Scientist: What is the target, and where does the binder sit?

Colleague: It is the small subunit of exodeoxyribonuclease 7, from the Bacteroidota/Chlorobiota group. A 93-residue minibinder lays two helices along a mostly helical site, where nonpolar side chains are flanked by charged ones. All structures and binding outcomes here are computed predictions, not measurements.

Scientist: The target sequence is: MAKRRSSKKGTFEESYTKLEEIVQNLENESESISISDLIENYKEGLMLLKICRTKLKEAELQITKIKNDDE

The starting binder is: SKKISKEEIDELIEEVEMFIIVAGLFMKVQKLMIKIAKNMLKEIKEDEEKDEDDEEEEEILEAILEELEANMKELKKSIKRAKEILKELKKKQ

Here is the predicted structure of the unmutated complex.
């Protein structure tokens, strides 16, 4: 049960590392990158962000519940 | 105010902080992609000997730019909202 929270932290670190790789690819290959590669890097980054955005939505829901229950 | 544990609040804070960091890095990704797409588009538009592949690439690049600009706006809103959530969570810490 508690291990699930630790897994979220590991997934974040993986997402961050992949995004850093995308930044380096874009910075290093900006004049040689193909449109196909640009699209693939965008889709991968968007997928990584979606995972983190789901976590944000969960946090927002919890804070709303906390505020309502405190009243 | 004790219905959720302090440890659970701390984990939510960490998750929101991680989102802000990842979203900031993705903002940089989007800015780089916009710059690259605009440079590609500029080169195609300045080339007077465009072929059919160049015209197709121009349409794709314009669509990519529109999507990137829209996603940039939405991401800025998400980061602002995340910072607000973080403030609320820290009040409960």
């Amino acid at each position: 049960m508690a291990k699930r929270r630790s897994s979220k932290k590991g997934t974040f670190e993986e997402s961050y590392t992949k995004l850093e790789e995308i930044v380096q690819n874009l910075e290093n290959e900006s004049e040689s990158i193909s449109i196909s590669d640009l699209i693939e890097n965008y889709k991968e980054g968007l997928m990584l962000l979606k995972i983190c955005r789901t976590k944000l939505k969960e946090a927002e829901l919890q804070i709303t519940k906390i505020k309502n229950d405190d009243e | 105010s004790k219905k959720i544990s302090k440890e659970e609040i701390d984990e939510l804070i960490e998750e929101v902080e991680m989102f802000i960091i990842v979203a900031g890095l993705f903002m940089k990704v989007q800015k780089l992609m916009i710059k690259i797409a605009k440079n590609m588009l500029k080169e195609i538009k300045e080339d007077e000997e465009k072929d059919e592949d160049d015209e197709e690439e121009e349409e794709i690049l314009e669509a990519i730019l529109e999507e990137l600009e829209a996603n940039m706006k939405e991401l800025k809103k998400s980061i602002k909202r995340a910072k607000e959530i973080l403030k609320e969570l820290k009040k409960k810490q």

The first round changes binder Leu12 to Ala, Leu25 to Ser, Phe26 to Gln and Glu57 to Asp. What happens?

Colleague: Predicted affinity decreases. Ala12 loses the target's Ala59 and Gln62, and Gln26 loses its Tyr42 and Leu46. Ser25 hydrogen-bonds to target Glu20, while Asp57 stays against target Ile35. Reduced nonpolar packing is a plausible cause, but no single substitution can be blamed.

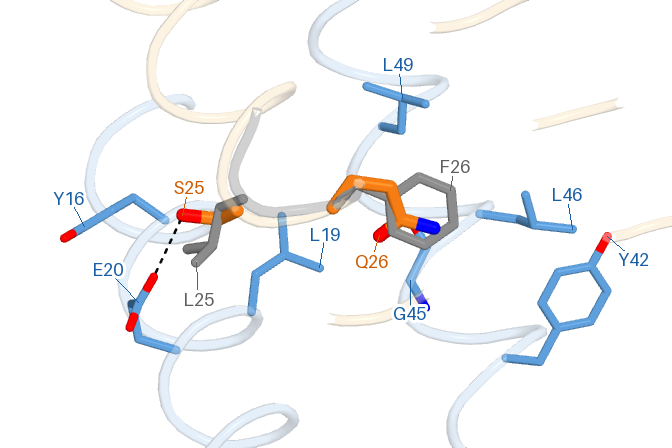
Phe26 to Gln and Leu25 to Ser near target Tyr16, Leu19, Glu20 and Tyr42, with old side chains gray, new ones orange and target residues blue. Dashes in these pictures mark polar contacts in a single prediction; the discussion ignores those that don't recur across predictions.

Scientist: Back on the starting binder, what about Ile4 to Phe, Phe26 to Leu, Glu74 to Asp and Arg81 to His?

Colleague: Predicted affinity holds steady. Leu26 also gives up target Tyr42 and Leu46, so those contacts seem dispensable in this combination. Phe4 adds target Gln62 and Lys65, Asp74 makes a backbone hydrogen bond with target Arg53, and His81 hydrogen-bonds to target Glu60 in place of a salt bridge. Gains and losses may cancel.

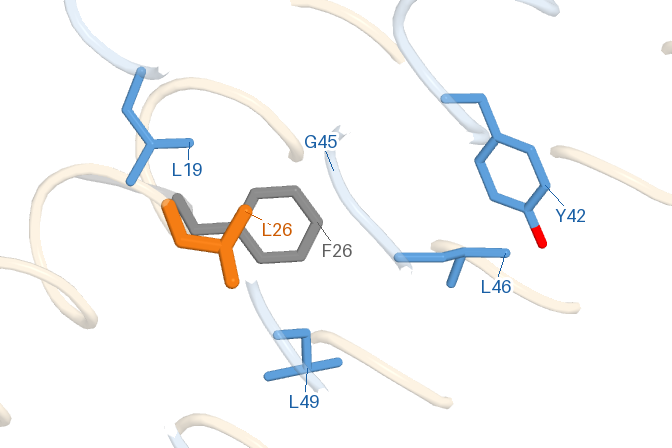
Phe26 to Leu beside target Leu19, Tyr42, Leu46 and Leu49.

Scientist: And Glu14 to Ala, Val16 to Met, Ile36 to Leu and Arg81 to Gln?

Colleague: That set decreases predicted affinity. Leu36 trades target Leu38 for Ile33, Met16 adds target Ala59, and Gln81 keeps only a hydrogen bond to target Glu60. Position 14 has little contact either way. The cause cannot be isolated.

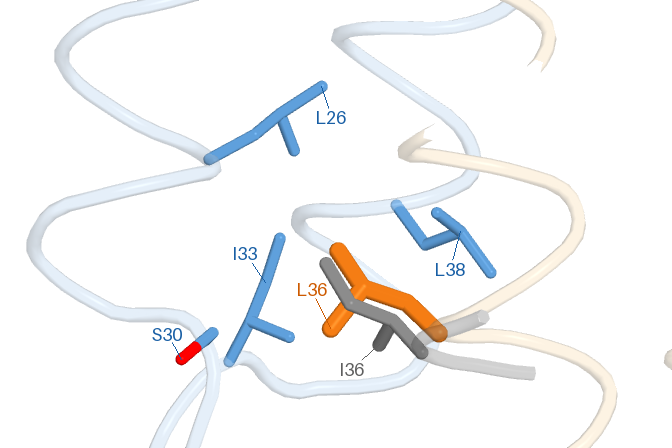
Ile36 to Leu among target Leu26, Ser30, Ile33 and Leu38.

Scientist: What does Lys2 to Asn do alone?

Colleague: It leaves predicted affinity about the same. This binder loop position goes from no stable contact to grazing target Asp69, probably too peripheral to matter.

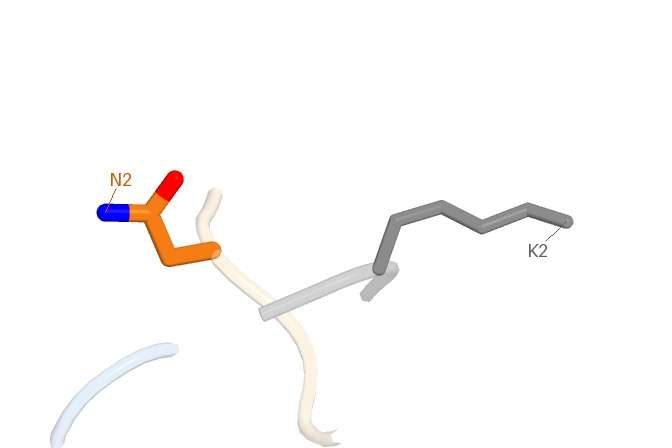
Lys2 to Asn, with the old binder overlaid on the new pose and no target residue close enough to draw.

Scientist: How about Ile4 to Leu?

Colleague: Predicted affinity is essentially unchanged. Leucine keeps the loop's contact with target Ile66 and adds Gln62, so similar nonpolar side chains appear interchangeable here.

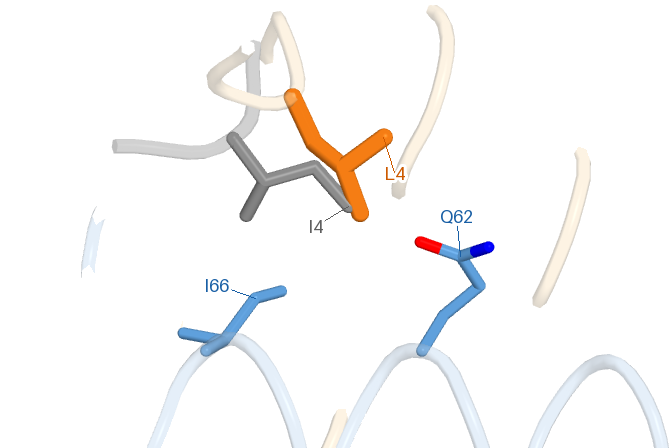
Ile4 to Leu next to target Gln62 and Ile66.

Scientist: What comes of Asn71 to Leu?

Colleague: A decrease in predicted affinity. Asn71, on the binder's second helix, hydrogen-bonds to target Tyr42. Leucine instead lies against target Leu46 and Leu49, and binder Phe26 loses Leu46. The bulkier nonpolar side chain may intrude on existing packing.

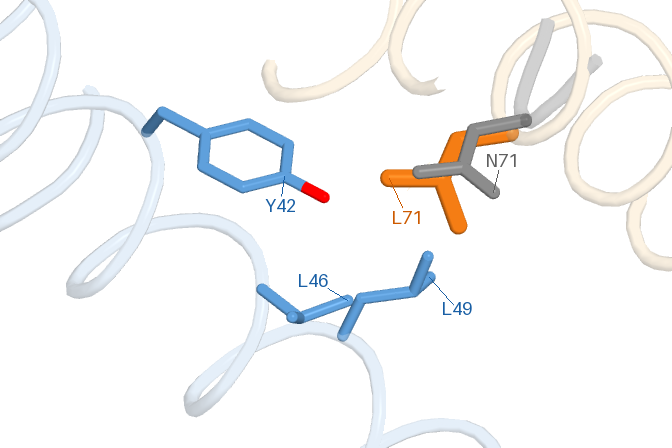
Asn71 to Leu near target Tyr42, Leu46 and Leu49.

Scientist: And Ile21 to Gln?

Colleague: Predicted affinity stays level. Glutamine loses target Phe12 but retains Tyr16, suggesting that this first-helix position tolerates a polar group.

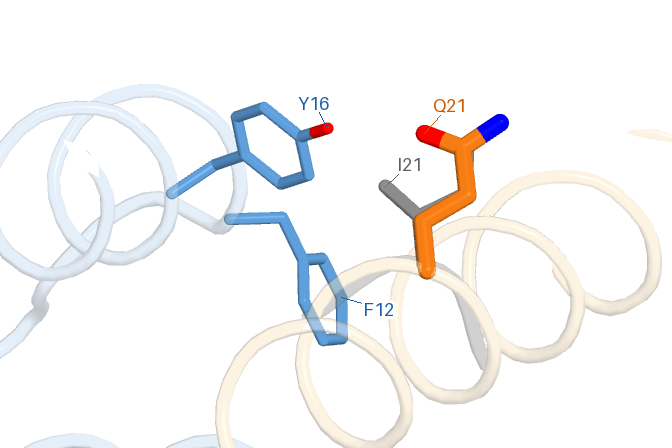
Ile21 to Gln beside target Phe12 and Tyr16.

Scientist: What about Met33 to His?

Colleague: Predicted affinity decreases. Methionine nestles among target Leu26, Leu38 and Tyr42. Histidine keeps the leucines but exchanges Tyr42 for Asn41, and farther along the helix, binder Leu12, Val16 and Phe19 lose contacts. A rigid polar ring probably fits this pocket less well than a flexible nonpolar chain.

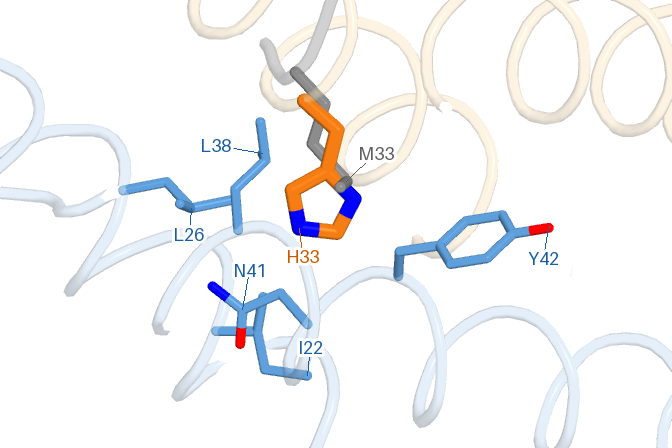
Met33 to His among target Leu26, Leu38, Asn41 and Tyr42.

Scientist: Suppose a round combines Met18 to Gln, Gln30 to Gly, Asn71 to Ser and Ser78 to Asp?

Colleague: There is no appreciable change in predicted affinity. Gln18 keeps target Phe12 but loses Lys9, and Gly30 drops a faint contact with target Tyr42. Ser71 lacks the hydrogen bond to Tyr42, while Asp78 gains a salt bridge to target Arg53. Either that compensates, or the hydrogen bond matters little.

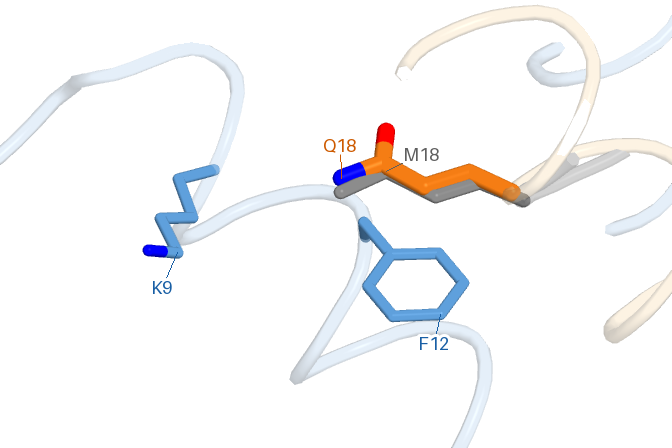
Met18 to Gln near target Lys9 and Phe12.

Scientist: And Glu67 to Val?

Colleague: Predicted affinity is much as before. The shorter valine only brushes target Tyr42, but binder Gln30 settles against that ring, perhaps making up the difference.

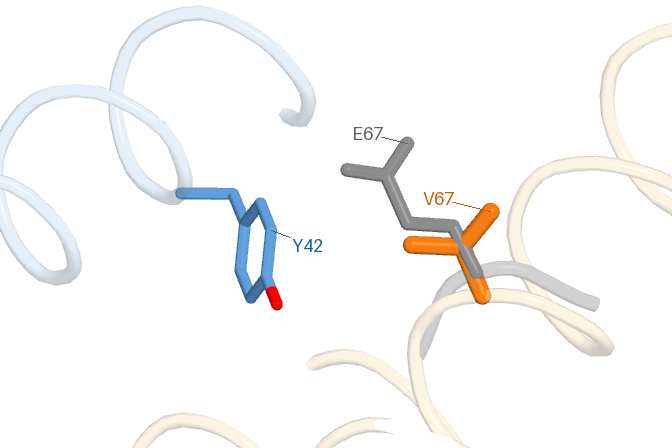
Glu67 to Val beside target Tyr42.

Scientist: How does Met18 to Ile fare?

Colleague: It has no clear effect on predicted affinity. Like glutamine, isoleucine keeps target Phe12 and loses Lys9, so methionine seems unnecessary there.

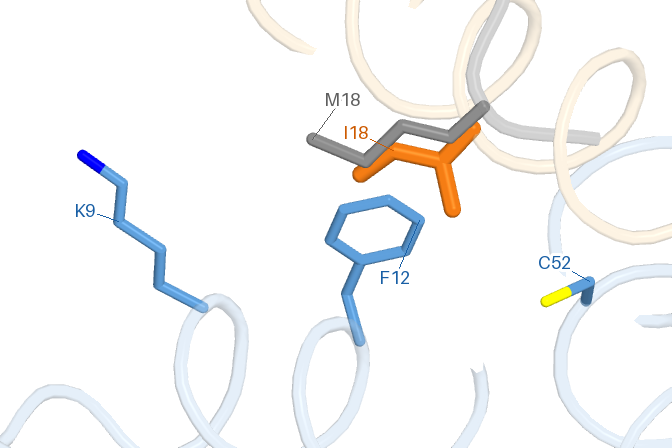
Met18 to Ile near target Lys9, Phe12 and Cys52.

Scientist: What about Phe19 to Val, Val22 to Met, Met33 to Trp and Asn71 to Leu?

Colleague: Together they decrease predicted affinity. Val19 loses target Arg53, and Met22 trades target Cys52 for Ser15. Trp33 reaches more widely and hydrogen-bonds to target Asn41, but leaves Tyr42, which Leu71 now touches. The changed sizes may upset the fit, though Leu71 is already unfavorable alone.

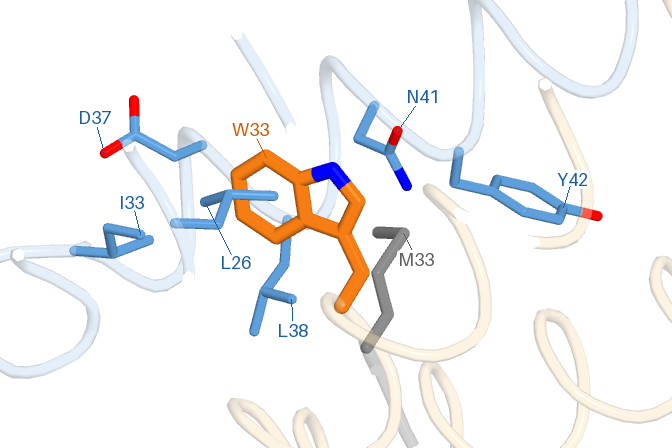
Met33 to Trp among target Leu26, Leu38, Asn41 and Tyr42.

Scientist: And Arg81 to Leu?

Colleague: Predicted affinity barely moves. Leucine still rests against target Glu60 without a salt bridge, so that charge pair apparently contributes little. The starting binder remains the running best.

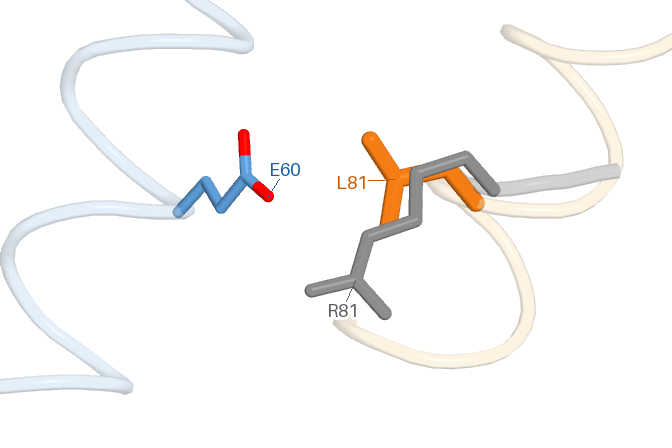
Arg81 to Leu beside target Glu60.

Scientist: What happens with Glu15 to Asn?

Colleague: Predicted affinity increases, making this the running best. Glu15 pairs with target Lys8 but sits near the like charge of target Glu58. Neutral asparagine leaves both and lies against target Lys55. Binder Phe19 also gains target Leu49, and binder Ser78 hydrogen-bonds to target Arg53. Relieved repulsion may help, but the Glu58 contact also disappears in earlier rounds without benefit, so repacking could matter too.

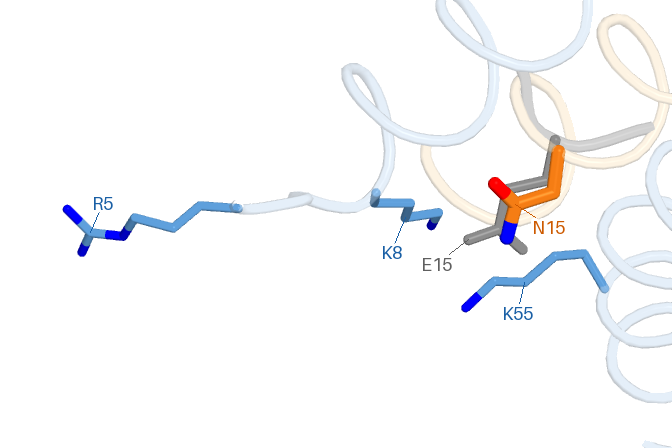
Glu15 to Asn near target Arg5, Lys8 and Lys55.

Scientist: With Asn15 in place, what about Met18 to Glu?

Colleague: That increases predicted affinity, and Glu18 is carried forward. It touches target Phe12 just as methionine does, while binder Val22 gains target Leu19. Glutamine and isoleucine bring no gain on the earlier background, so the negative charge may suit nearby target lysines. No salt bridge from Glu18 appears to confirm that.

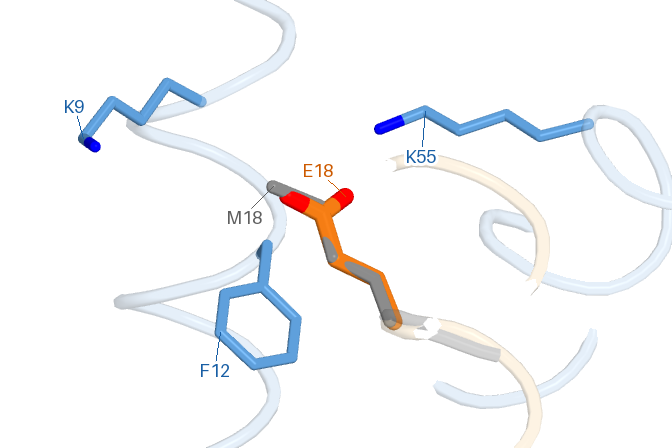
Met18 to Glu near target Lys9, Phe12 and Lys55.

Scientist: And Glu57 to Met?

Colleague: Predicted affinity decreases, so Glu57 stays. Both side chains lie against target Ile35, and the contacts do not explain the loss.

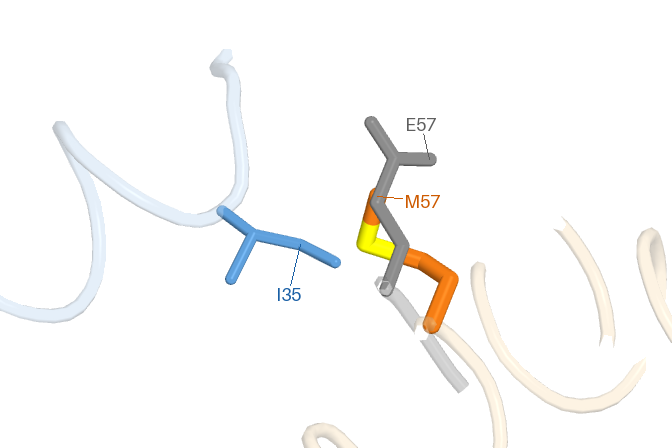
Glu57 to Met beside target Ile35.

Scientist: How about Leu25 to Val, Lys31 to Arg, Ile64 to Phe and Lys92 to Arg?

Colleague: An increase in predicted affinity brings all four into the running best. Phe64 keeps target Ile39 and adds Leu38 and Tyr42. Arg92 keeps target Ile66 and the salt bridge to Asp70, adding Ile63. Val25 preserves leucine's contacts, and Arg31 makes no lasting ones. Fuller packing is a plausible reason, but the credit belongs to the set.

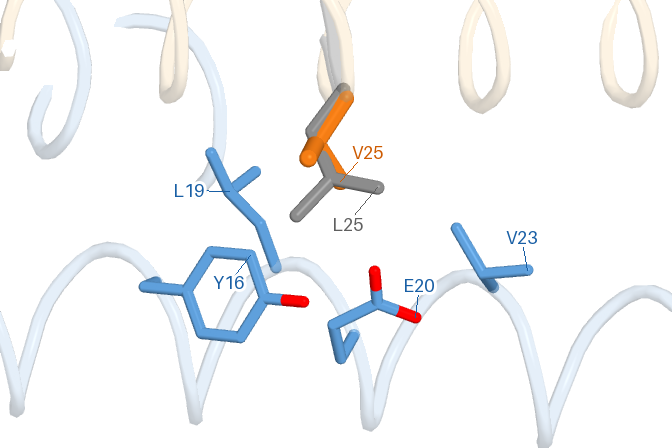
Leu25 to Val among target Tyr16, Leu19, Glu20 and Val23.

Scientist: And Ile9 to Leu, Glu11 to Asp, Glu14 to Gln and Met33 to Arg?

Colleague: Predicted affinity decreases. Arg33 hydrogen-bonds to target Asn41 but loses Leu26, and the shorter Asp11 loses a salt bridge to target Lys8. Leu9 and Gln14 make no stable contact. A charge in the nonpolar pocket may be costly, although it is not tested alone.

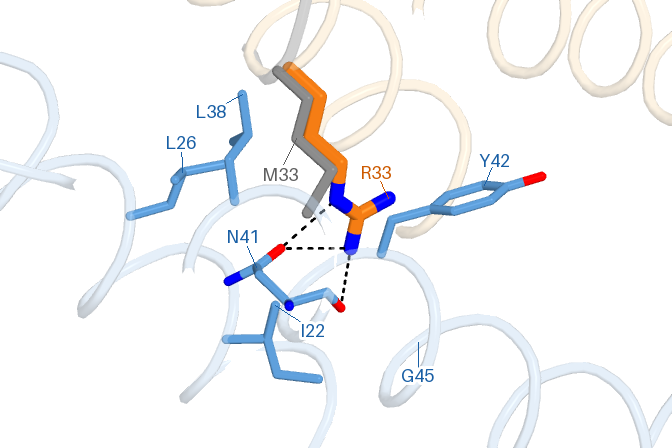
Met33 to Arg among target Leu26, Leu38, Asn41 and Tyr42.

Scientist: Which design is best overall?

Colleague: The one carrying Asn15, Glu18, Val25, Arg31, Phe64 and Arg92. Its predicted affinity is far above the start's, and its interface is modelled with confidence.

Its sequence is: SKKISKEEIDELIENVEEFIIVAGVFMKVQRLMIKIAKNMLKEIKEDEEKDEDDEEEEEILEAFLEELEANMKELKKSIKRAKEILKELKKRQ

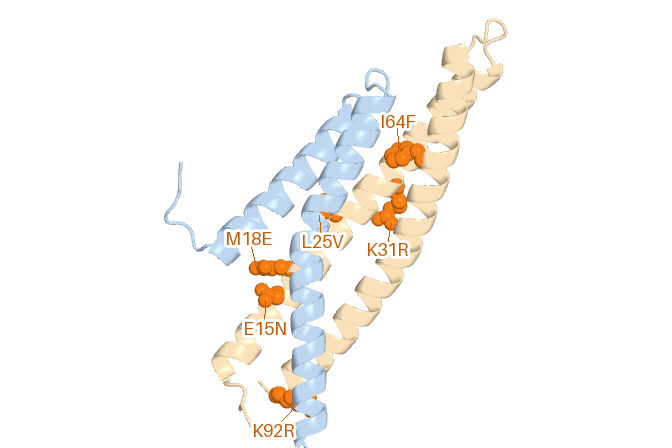
The whole final complex, with the target pale blue, the binder pale orange and side chains that differ from the start as orange spheres.

Scientist: So what does this target want from a binder?

Colleague: The predictions favor a long nonpolar face. Binder Phe19, Val22, Val25 and Phe26 cover target Phe12, Tyr16, Leu19, Leu49 and Leu56. Met33, Ile36 and Phe64 gather around target Leu38, with Leu26 and Tyr42 alongside. Binder Leu12 and Arg92 extend the interface toward target Ala59, Ile63 and Asp70. Most of these positions lack an isolated test.

At the edges, the predictions favor neutral Asn15, acidic Glu18 and Glu57, and a small polar residue at 71, while binder positions 2, 4, 21, 67 and 81 tolerate the single substitutions tried. They disfavor leucine at 71, methionine at 57 and histidine at 33, where tryptophan and arginine also appear only in sets with lower predicted affinity. An added hydrogen bond or nonpolar contact is no guarantee of a predicted gain.